Q: Which surface of the target, a DUF4833 domain-containing protein from Bacteroidota, does this 66-residue helical minibinder cover?

Target sequence: MNFLLSIWLVTMAMAPVREAPKAEPCECTIGNQFPTPPKDQGSLFYIQRTPNTNTIMYDVNLDRGVPNEEEPVRVYWLRYGENGQKEDLSYIQRHYAYGIKSRKLENNTFELRFVSYKKLPFYLSRSARDNRYHILATVNGKQIEVSRVFLQIEGGSFWLPNVVCAQVKGVDPVSGKEVIQSFKP

Starting binder: NSHKTKEQLKSAQEQMKELLAKNGLADEDLLSGSKSEDKLSPETLKEFDSLAKKIQKLLDEMEEQQ

Structure prediction before any mutation:
């Protein structure tokens, strides 16, 4: 236990390399029409997944124009499976499914990881082009300014859901063209 | 070794499913957000956290054995 933890910390501290997940080809099948959530100045991206349209929203949490160091991203439901109302994540959902672990970098940039999927780092930083905060990830060797993540889940358990396909949608941060990448997590 | 770890993982997952069911929750409802309220007692949250940590430890052990 302590030895493995020490190895992990040293590896992460000495030379972290942005690591794209090894991708297996997959195709997400869309079973239901999903609503597009409203987008404002603080919006980063959202997650949708089968079997319902309830949507997890990820917004930047700014204090005086910079991300809050303890909670740089706010995460909450829009429950489109009911009336679209905003609702907090439960303790279990936050700590074991949809929550974010963050590590502050220089210049108000953060390395982020989902508590439930640590293989895909993503980064919160401000773009000089539009002075907005964005999420950047690299999927299948392509850099994406992320707007949507879609998970096709077909069974499994709470701790080990069977995610048959994950789709990341956004734009190429240089060209502005739409990018869609899929992988099996 | 990996057979023993897989059996322990299966047992812990079954215990987790039972714990959630005793509290009126299904795994899929929790993941999908299909229930709007999920207020568990502090004692139940402690039990859940203990099982979740056990499952994570077993998953880490399986990964190391590959």

A: The binder's second helix and following loop meet a polar patch formed by target R49, N52, N54 and R79. Its second and third helices also cover a largely hydrophobic surface, spanning target Y91, I92, Y96, F158, W159 and L160. All structures and binding changes here are computed, with nothing measured.

Q: Should D38→W + F48→I be considered a predicted downgrade from the starting design?

A: No, it is essentially a lateral move. In the binder's loop, D38 rests against target S90, and tryptophan extends that contact to I92 and Q93. Position 48, in the third helix, touches target I92 with either side chain. The wider loop contact brings no net benefit in this pairing, and neither mutation is kept.

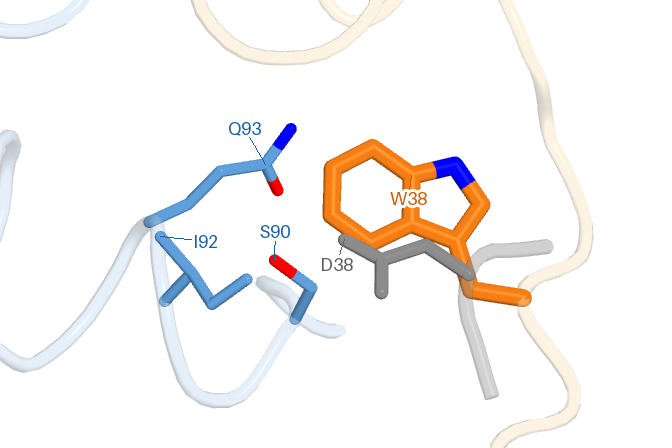
Binder D38→W beside target S90, I92 and Q93, with the old side chain gray, the new one orange and target residues blue. The close-ups each come from a single predicted structure, whose polar contacts are dashed; a bond that most other predictions lack is treated as absent in the text.

Q: Does L40→Y + A52→L enhance predicted binding?

A: No, it is about unaltered. Binder loop residue L40 grazes target I92, while tyrosine finds no lasting partner. In the third helix, leucine at 52 keeps target Y96 but trades W159 for I92. The binder shifts, exchanging some backbone hydrogen bonds for others, so gains and losses may cancel. The starting design remains the current lead.

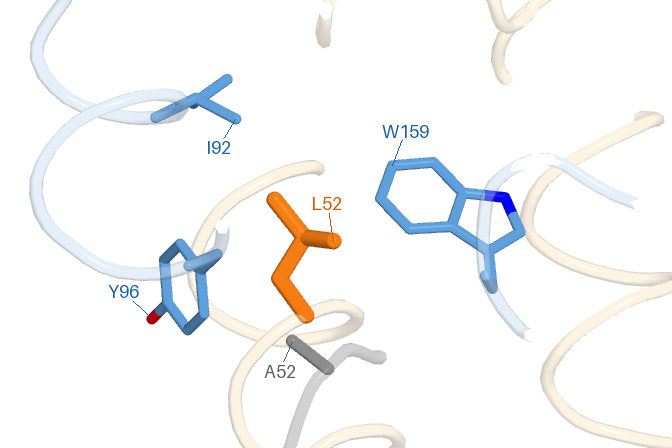
Binder A52→L with target I92, Y96 and W159.

Q: In which direction does S32→E push predicted binding?

A: Sharply upward. At the end of the binder's second helix, S32 makes backbone hydrogen bonds to target R49, N52 and N54. Glutamate forms salt bridges with both R49 and R79 and hydrogen-bonds to both asparagines. A negative charge reaching two positive side chains is the likely reason, and this mutation acts alone. It becomes the current lead.

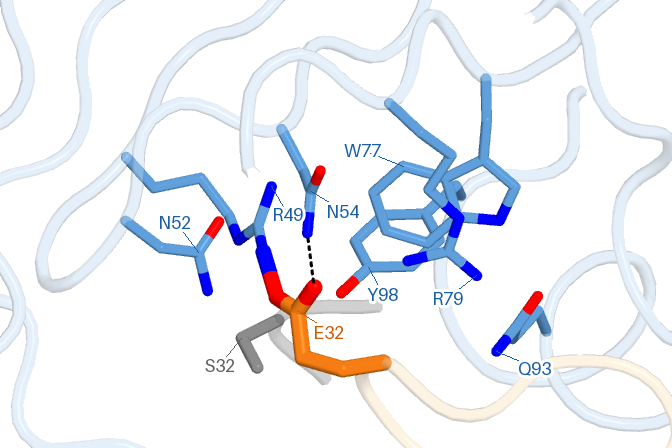
Binder S32→E among target R49, N52, N54, W77, R79, Q93 and Y98.

Q: Is Q13→E + L31→A expected to be a downgrade from that lead?

A: No, an upgrade, and both mutations carry forward. Binder position 13, in the first helix, only brushes target S157 and W159 before and after. In the second helix, alanine at 31 keeps the contact with target F158 and the backbone bond to Y98, but loses the packing against Y98 and a bond to Q93. Nearby, binder G33 regains a backbone bond to target R79. These contacts do not clearly explain the gain.

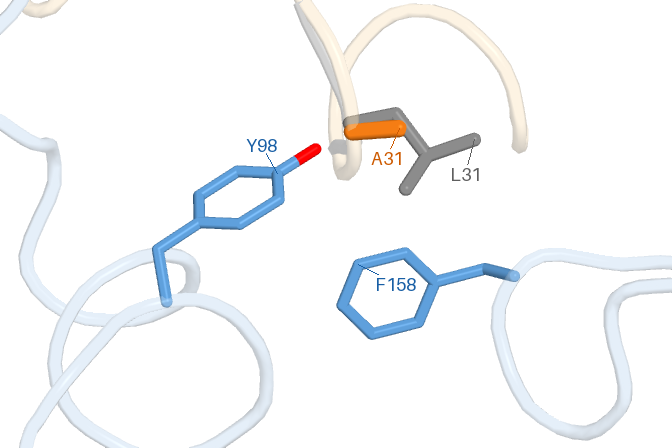
Binder L31→A beside target Y98 and F158.

Q: Does L30→F + E32→D strengthen binding in the model?

A: No, it weakens it greatly, and the pair is dropped. Phenylalanine at binder 30, in the second helix, keeps leucine's contacts with target I92, Q93 and F158. Aspartate at 32 retains the salt bridge to target R49 but loses the one to R79. Being a carbon shorter, it probably cannot span both arginines, although the bulkier F30 may share the blame.

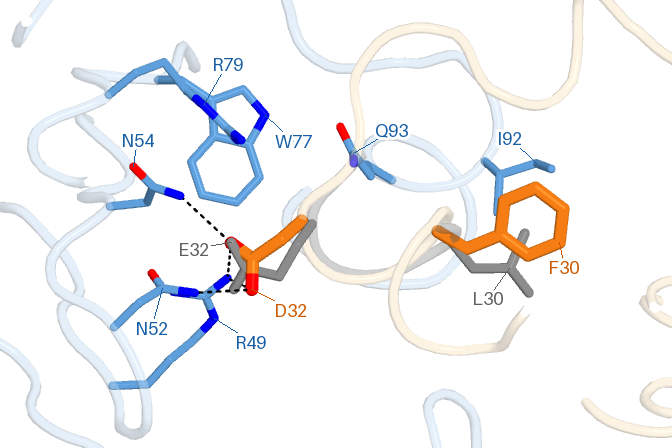
Binder L30→F + E32→D with target R49, N52, N54, W77, R79, I92 and Q93.

Q: Which way does E63→L move computed binding?

A: Nowhere much, so the current lead stands. Late in the binder's third helix, E63 forms a salt bridge with target K119, whereas leucine makes no stable contact. That bridge seems dispensable, perhaps because water competes well for charges at the edge of an interface.

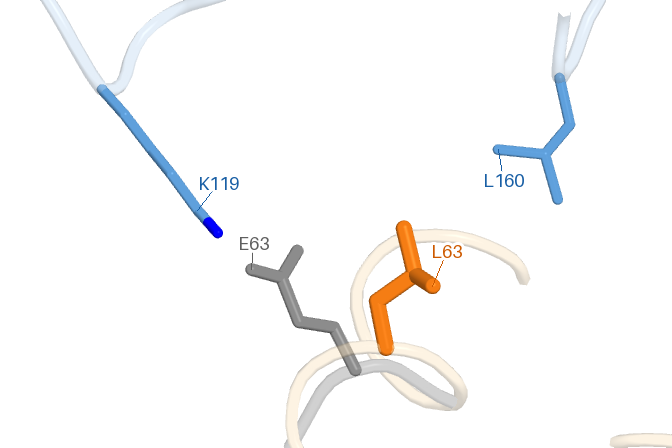
Binder E63→L near target K119 and L160.

Q: Would L30→W + G33→F + Q56→Y count as a predicted downgrade?

A: Yes, a large one, and all three are discarded. Binder W30 keeps the same partners as leucine, and Y56, in the third helix, adds a hydrogen bond to the backbone of target Y96. However, phenylalanine at loop position 33 loses glycine's backbone bonds to target R79 and Q93, and the binder shifts. Glycine may permit a turn that larger residues resist, but crowding from the other rings is also possible.

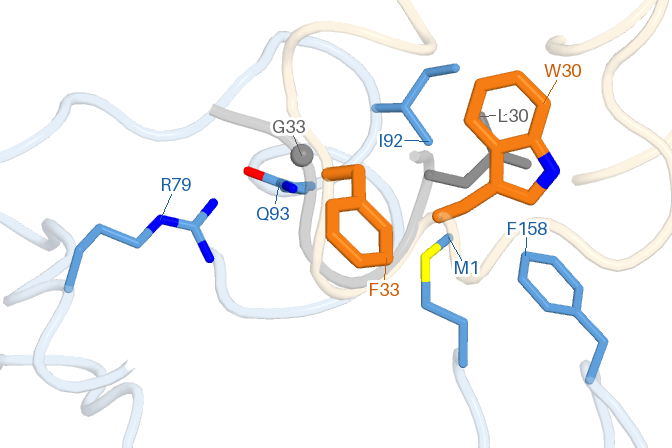
Binder L30→W + G33→F with target M1, R79, I92, Q93 and F158.

Q: Does E13→Q + D29→A improve predicted binding?

A: No, it reduces it, so neither stays. Binder position 13 still just skims target S157 and W159, and alanine at 29, in the second helix, loses a faint contact with target Q93. Such small changes explain little. Both mutations remove a negative charge, which might matter near the target's arginines and lysines.

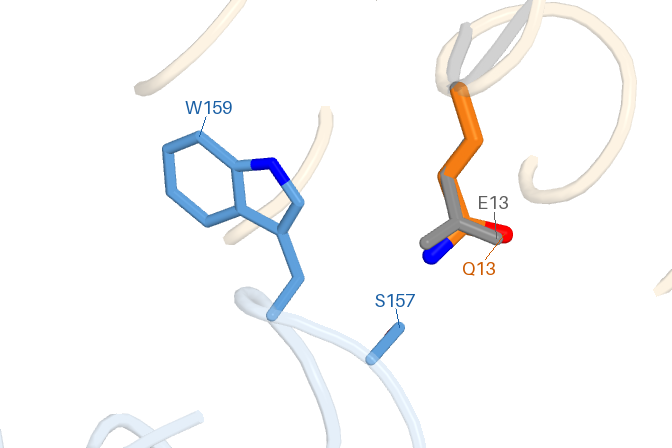
Binder E13→Q near target S157 and W159, with the old binder laid onto the new pose.

Q: Where does L45→M + Q56→M send modelled binding?

A: Upward, giving a new current lead. Both sit in the binder's third helix. Methionine at 45 adds target I92 to the existing Y91 contact, and methionine at 56 adds W159 to Y96. Flexible, nonpolar side chains plausibly fit well around these residues. Binder D60 also gains a salt bridge with target K118, and neither mutation can take sole credit.

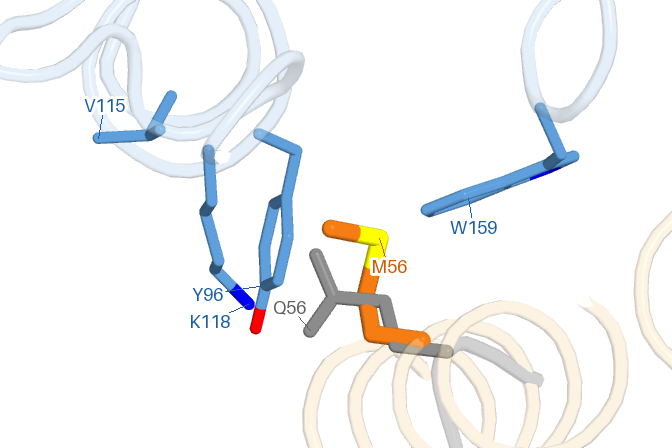
Binder Q56→M with target Y96, V115, K118 and W159.

Q: Is L9→A + E32→P a step down in the predictions?

A: Yes, a steep one, and the lead is unchanged. Alanine at 9, in the binder's first helix, gives up a marginal contact with target L160. Proline at 32 lies against target R49 and W77 but forms neither salt bridge, and binder residues 30 and 31 lose backbone bonds to target Q93 and Y98. The missing charge and proline's constrained backbone are the likelier causes.

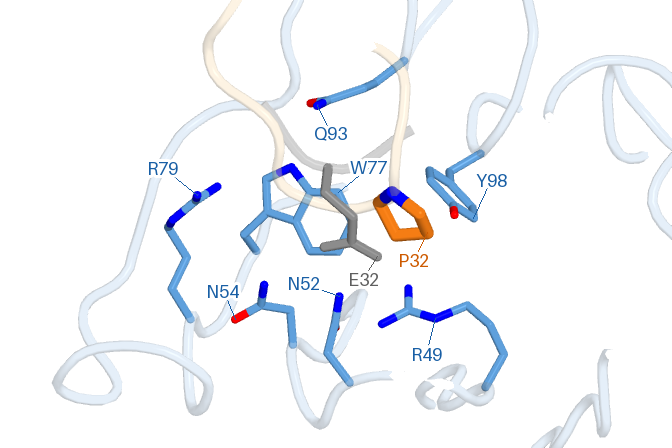
Binder E32→P among target R49, N52, N54, W77, R79, Q93 and Y98.

Q: Is E37→F + M56→L predicted to enhance binding?

A: No, it reduces binding and is set aside. Binder loop residue E37 hydrogen-bonds to target S90 and the backbone of Y91, while lying against both and I92. Phenylalanine holds none of these contacts. Leucine at 56 still reaches target Y96 and W159, so the lost loop attachment is the more evident suspect.

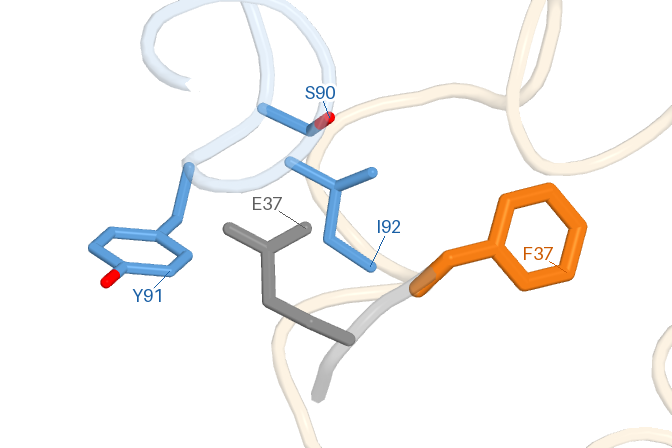
Binder E37→F beside target S90, Y91 and I92.

Q: In which direction does D27→S + E32→M + S34→N push computed binding?

A: Downward, so none is retained. In the binder's second helix, serine at 27 loses aspartate's hydrogen bond to the backbone of target F158. Methionine at 32 touches target R49 and W77 but cannot form salt bridges. Asparagine at loop position 34 gains hydrogen bonds to target E82 and E87, apparently too little to compensate.

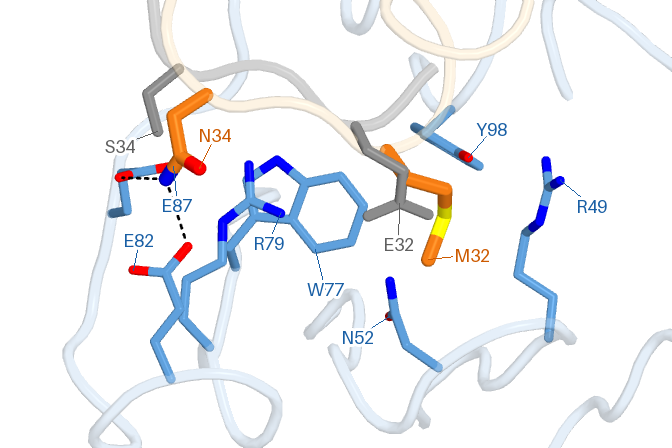
Binder E32→M + S34→N with target R49, N52, W77, R79, E82, E87 and Y98.

Q: Should L59→D be read as a predicted downgrade?

A: Yes, and leucine stays. Binder L59, in the third helix, nestles against target L160, while aspartate has no consistent partner. Binder M56 also loses its contact with target W159. This lone mutation suggests that a short, charged side chain is a poor match for that hydrophobic patch.

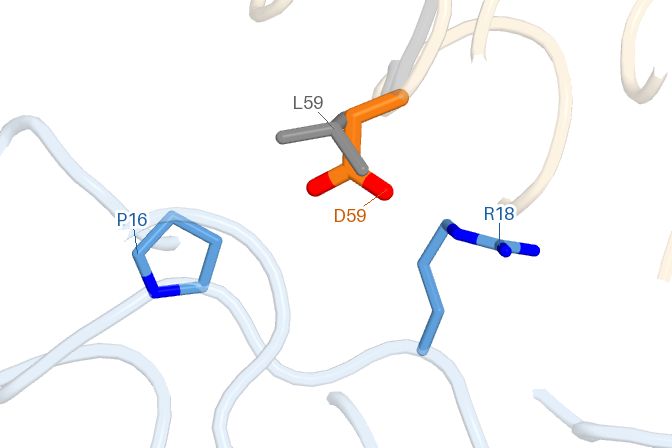
Binder L59→D with target P16 and R18, the old binder laid onto the new pose.

Q: Does E13→K + F48→Y + E63→K enhance modelled binding?

A: No, it reduces it heavily, and the current lead holds. In that lead, binder E13 hydrogen-bonds to target S157 and E63 touches K119, and the lysines keep neither contact. Tyrosine at 48 retains target I92 but loses Y96 and W159. Its hydroxyl may fit badly among those rings, or the two charge reversals may be repelled by the target's basic residues. The trial cannot separate these effects.

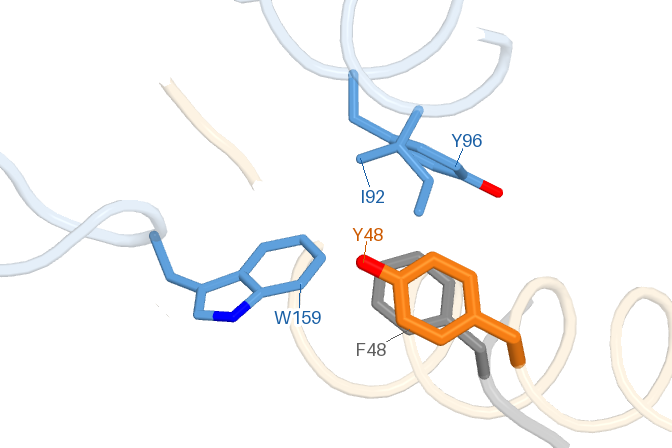
Binder F48→Y with target I92, Y96 and W159.

Q: Which way does S36→A + L40→M + D49→E move predicted binding?

A: Upward, and all three carry forward. Binder loop positions 36 and 40 go from no persistent contact to lightly touching target I92. In the third helix, glutamate at 49 preserves aspartate's hydrogen bonds to target Y91 and Y96, while binder L59 gains contact with target W159. A slightly closer fit is plausible, but the contacts single out no cause.

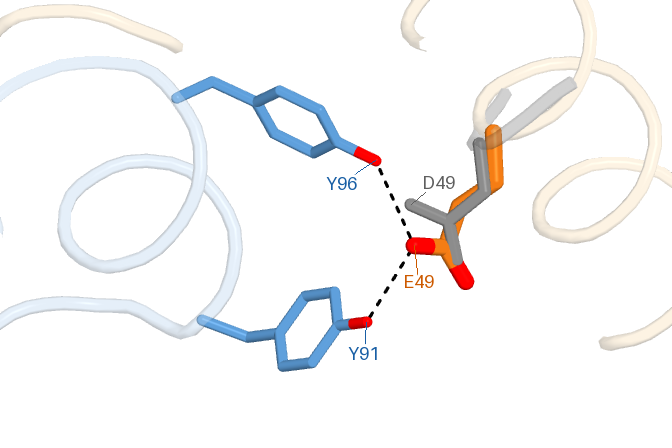
Binder D49→E beside target Y91 and Y96.

Q: Which design comes out best overall?

A: The one just described, predicted to bind far better than the start, with a confidently modelled interface. It carries Q13→E + L31→A + S32→E + S36→A + L40→M + L45→M + D49→E + Q56→M.

Final binder: NSHKTKEQLKSAEEQMKELLAKNGLADEDLAEGSKAEDKMSPETMKEFESLAKKIMKLLDEMEEQQ

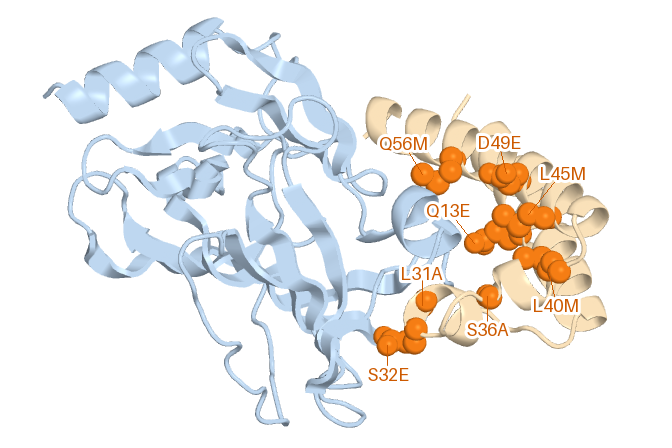
The final complex, with the target pale blue, the binder pale orange and side chains that differ from the start as orange spheres.

Q: What does this target want from a binder?

A: Above all, the predictions favor glutamate at binder 32, bridging target R49 and R79. They also favor nonpolar side chains over target Y91, I92, Y96, F158, W159 and L160, supplied by binder L30, M45, F48, A52, I55, M56 and L59. Around that core, the best design uses acidic residues at 13, 27, 37 and 49 for hydrogen bonds, with small A31 and G33 bonding through their backbones.

The predictions disfavor aspartate at binder 59. On weaker evidence, since these mutations come in combinations, they also disfavor shorter or uncharged residues at 32, aromatic rings at 30, 33 or 37, and the combination of tyrosine at 48 with lysines at 13 and 63.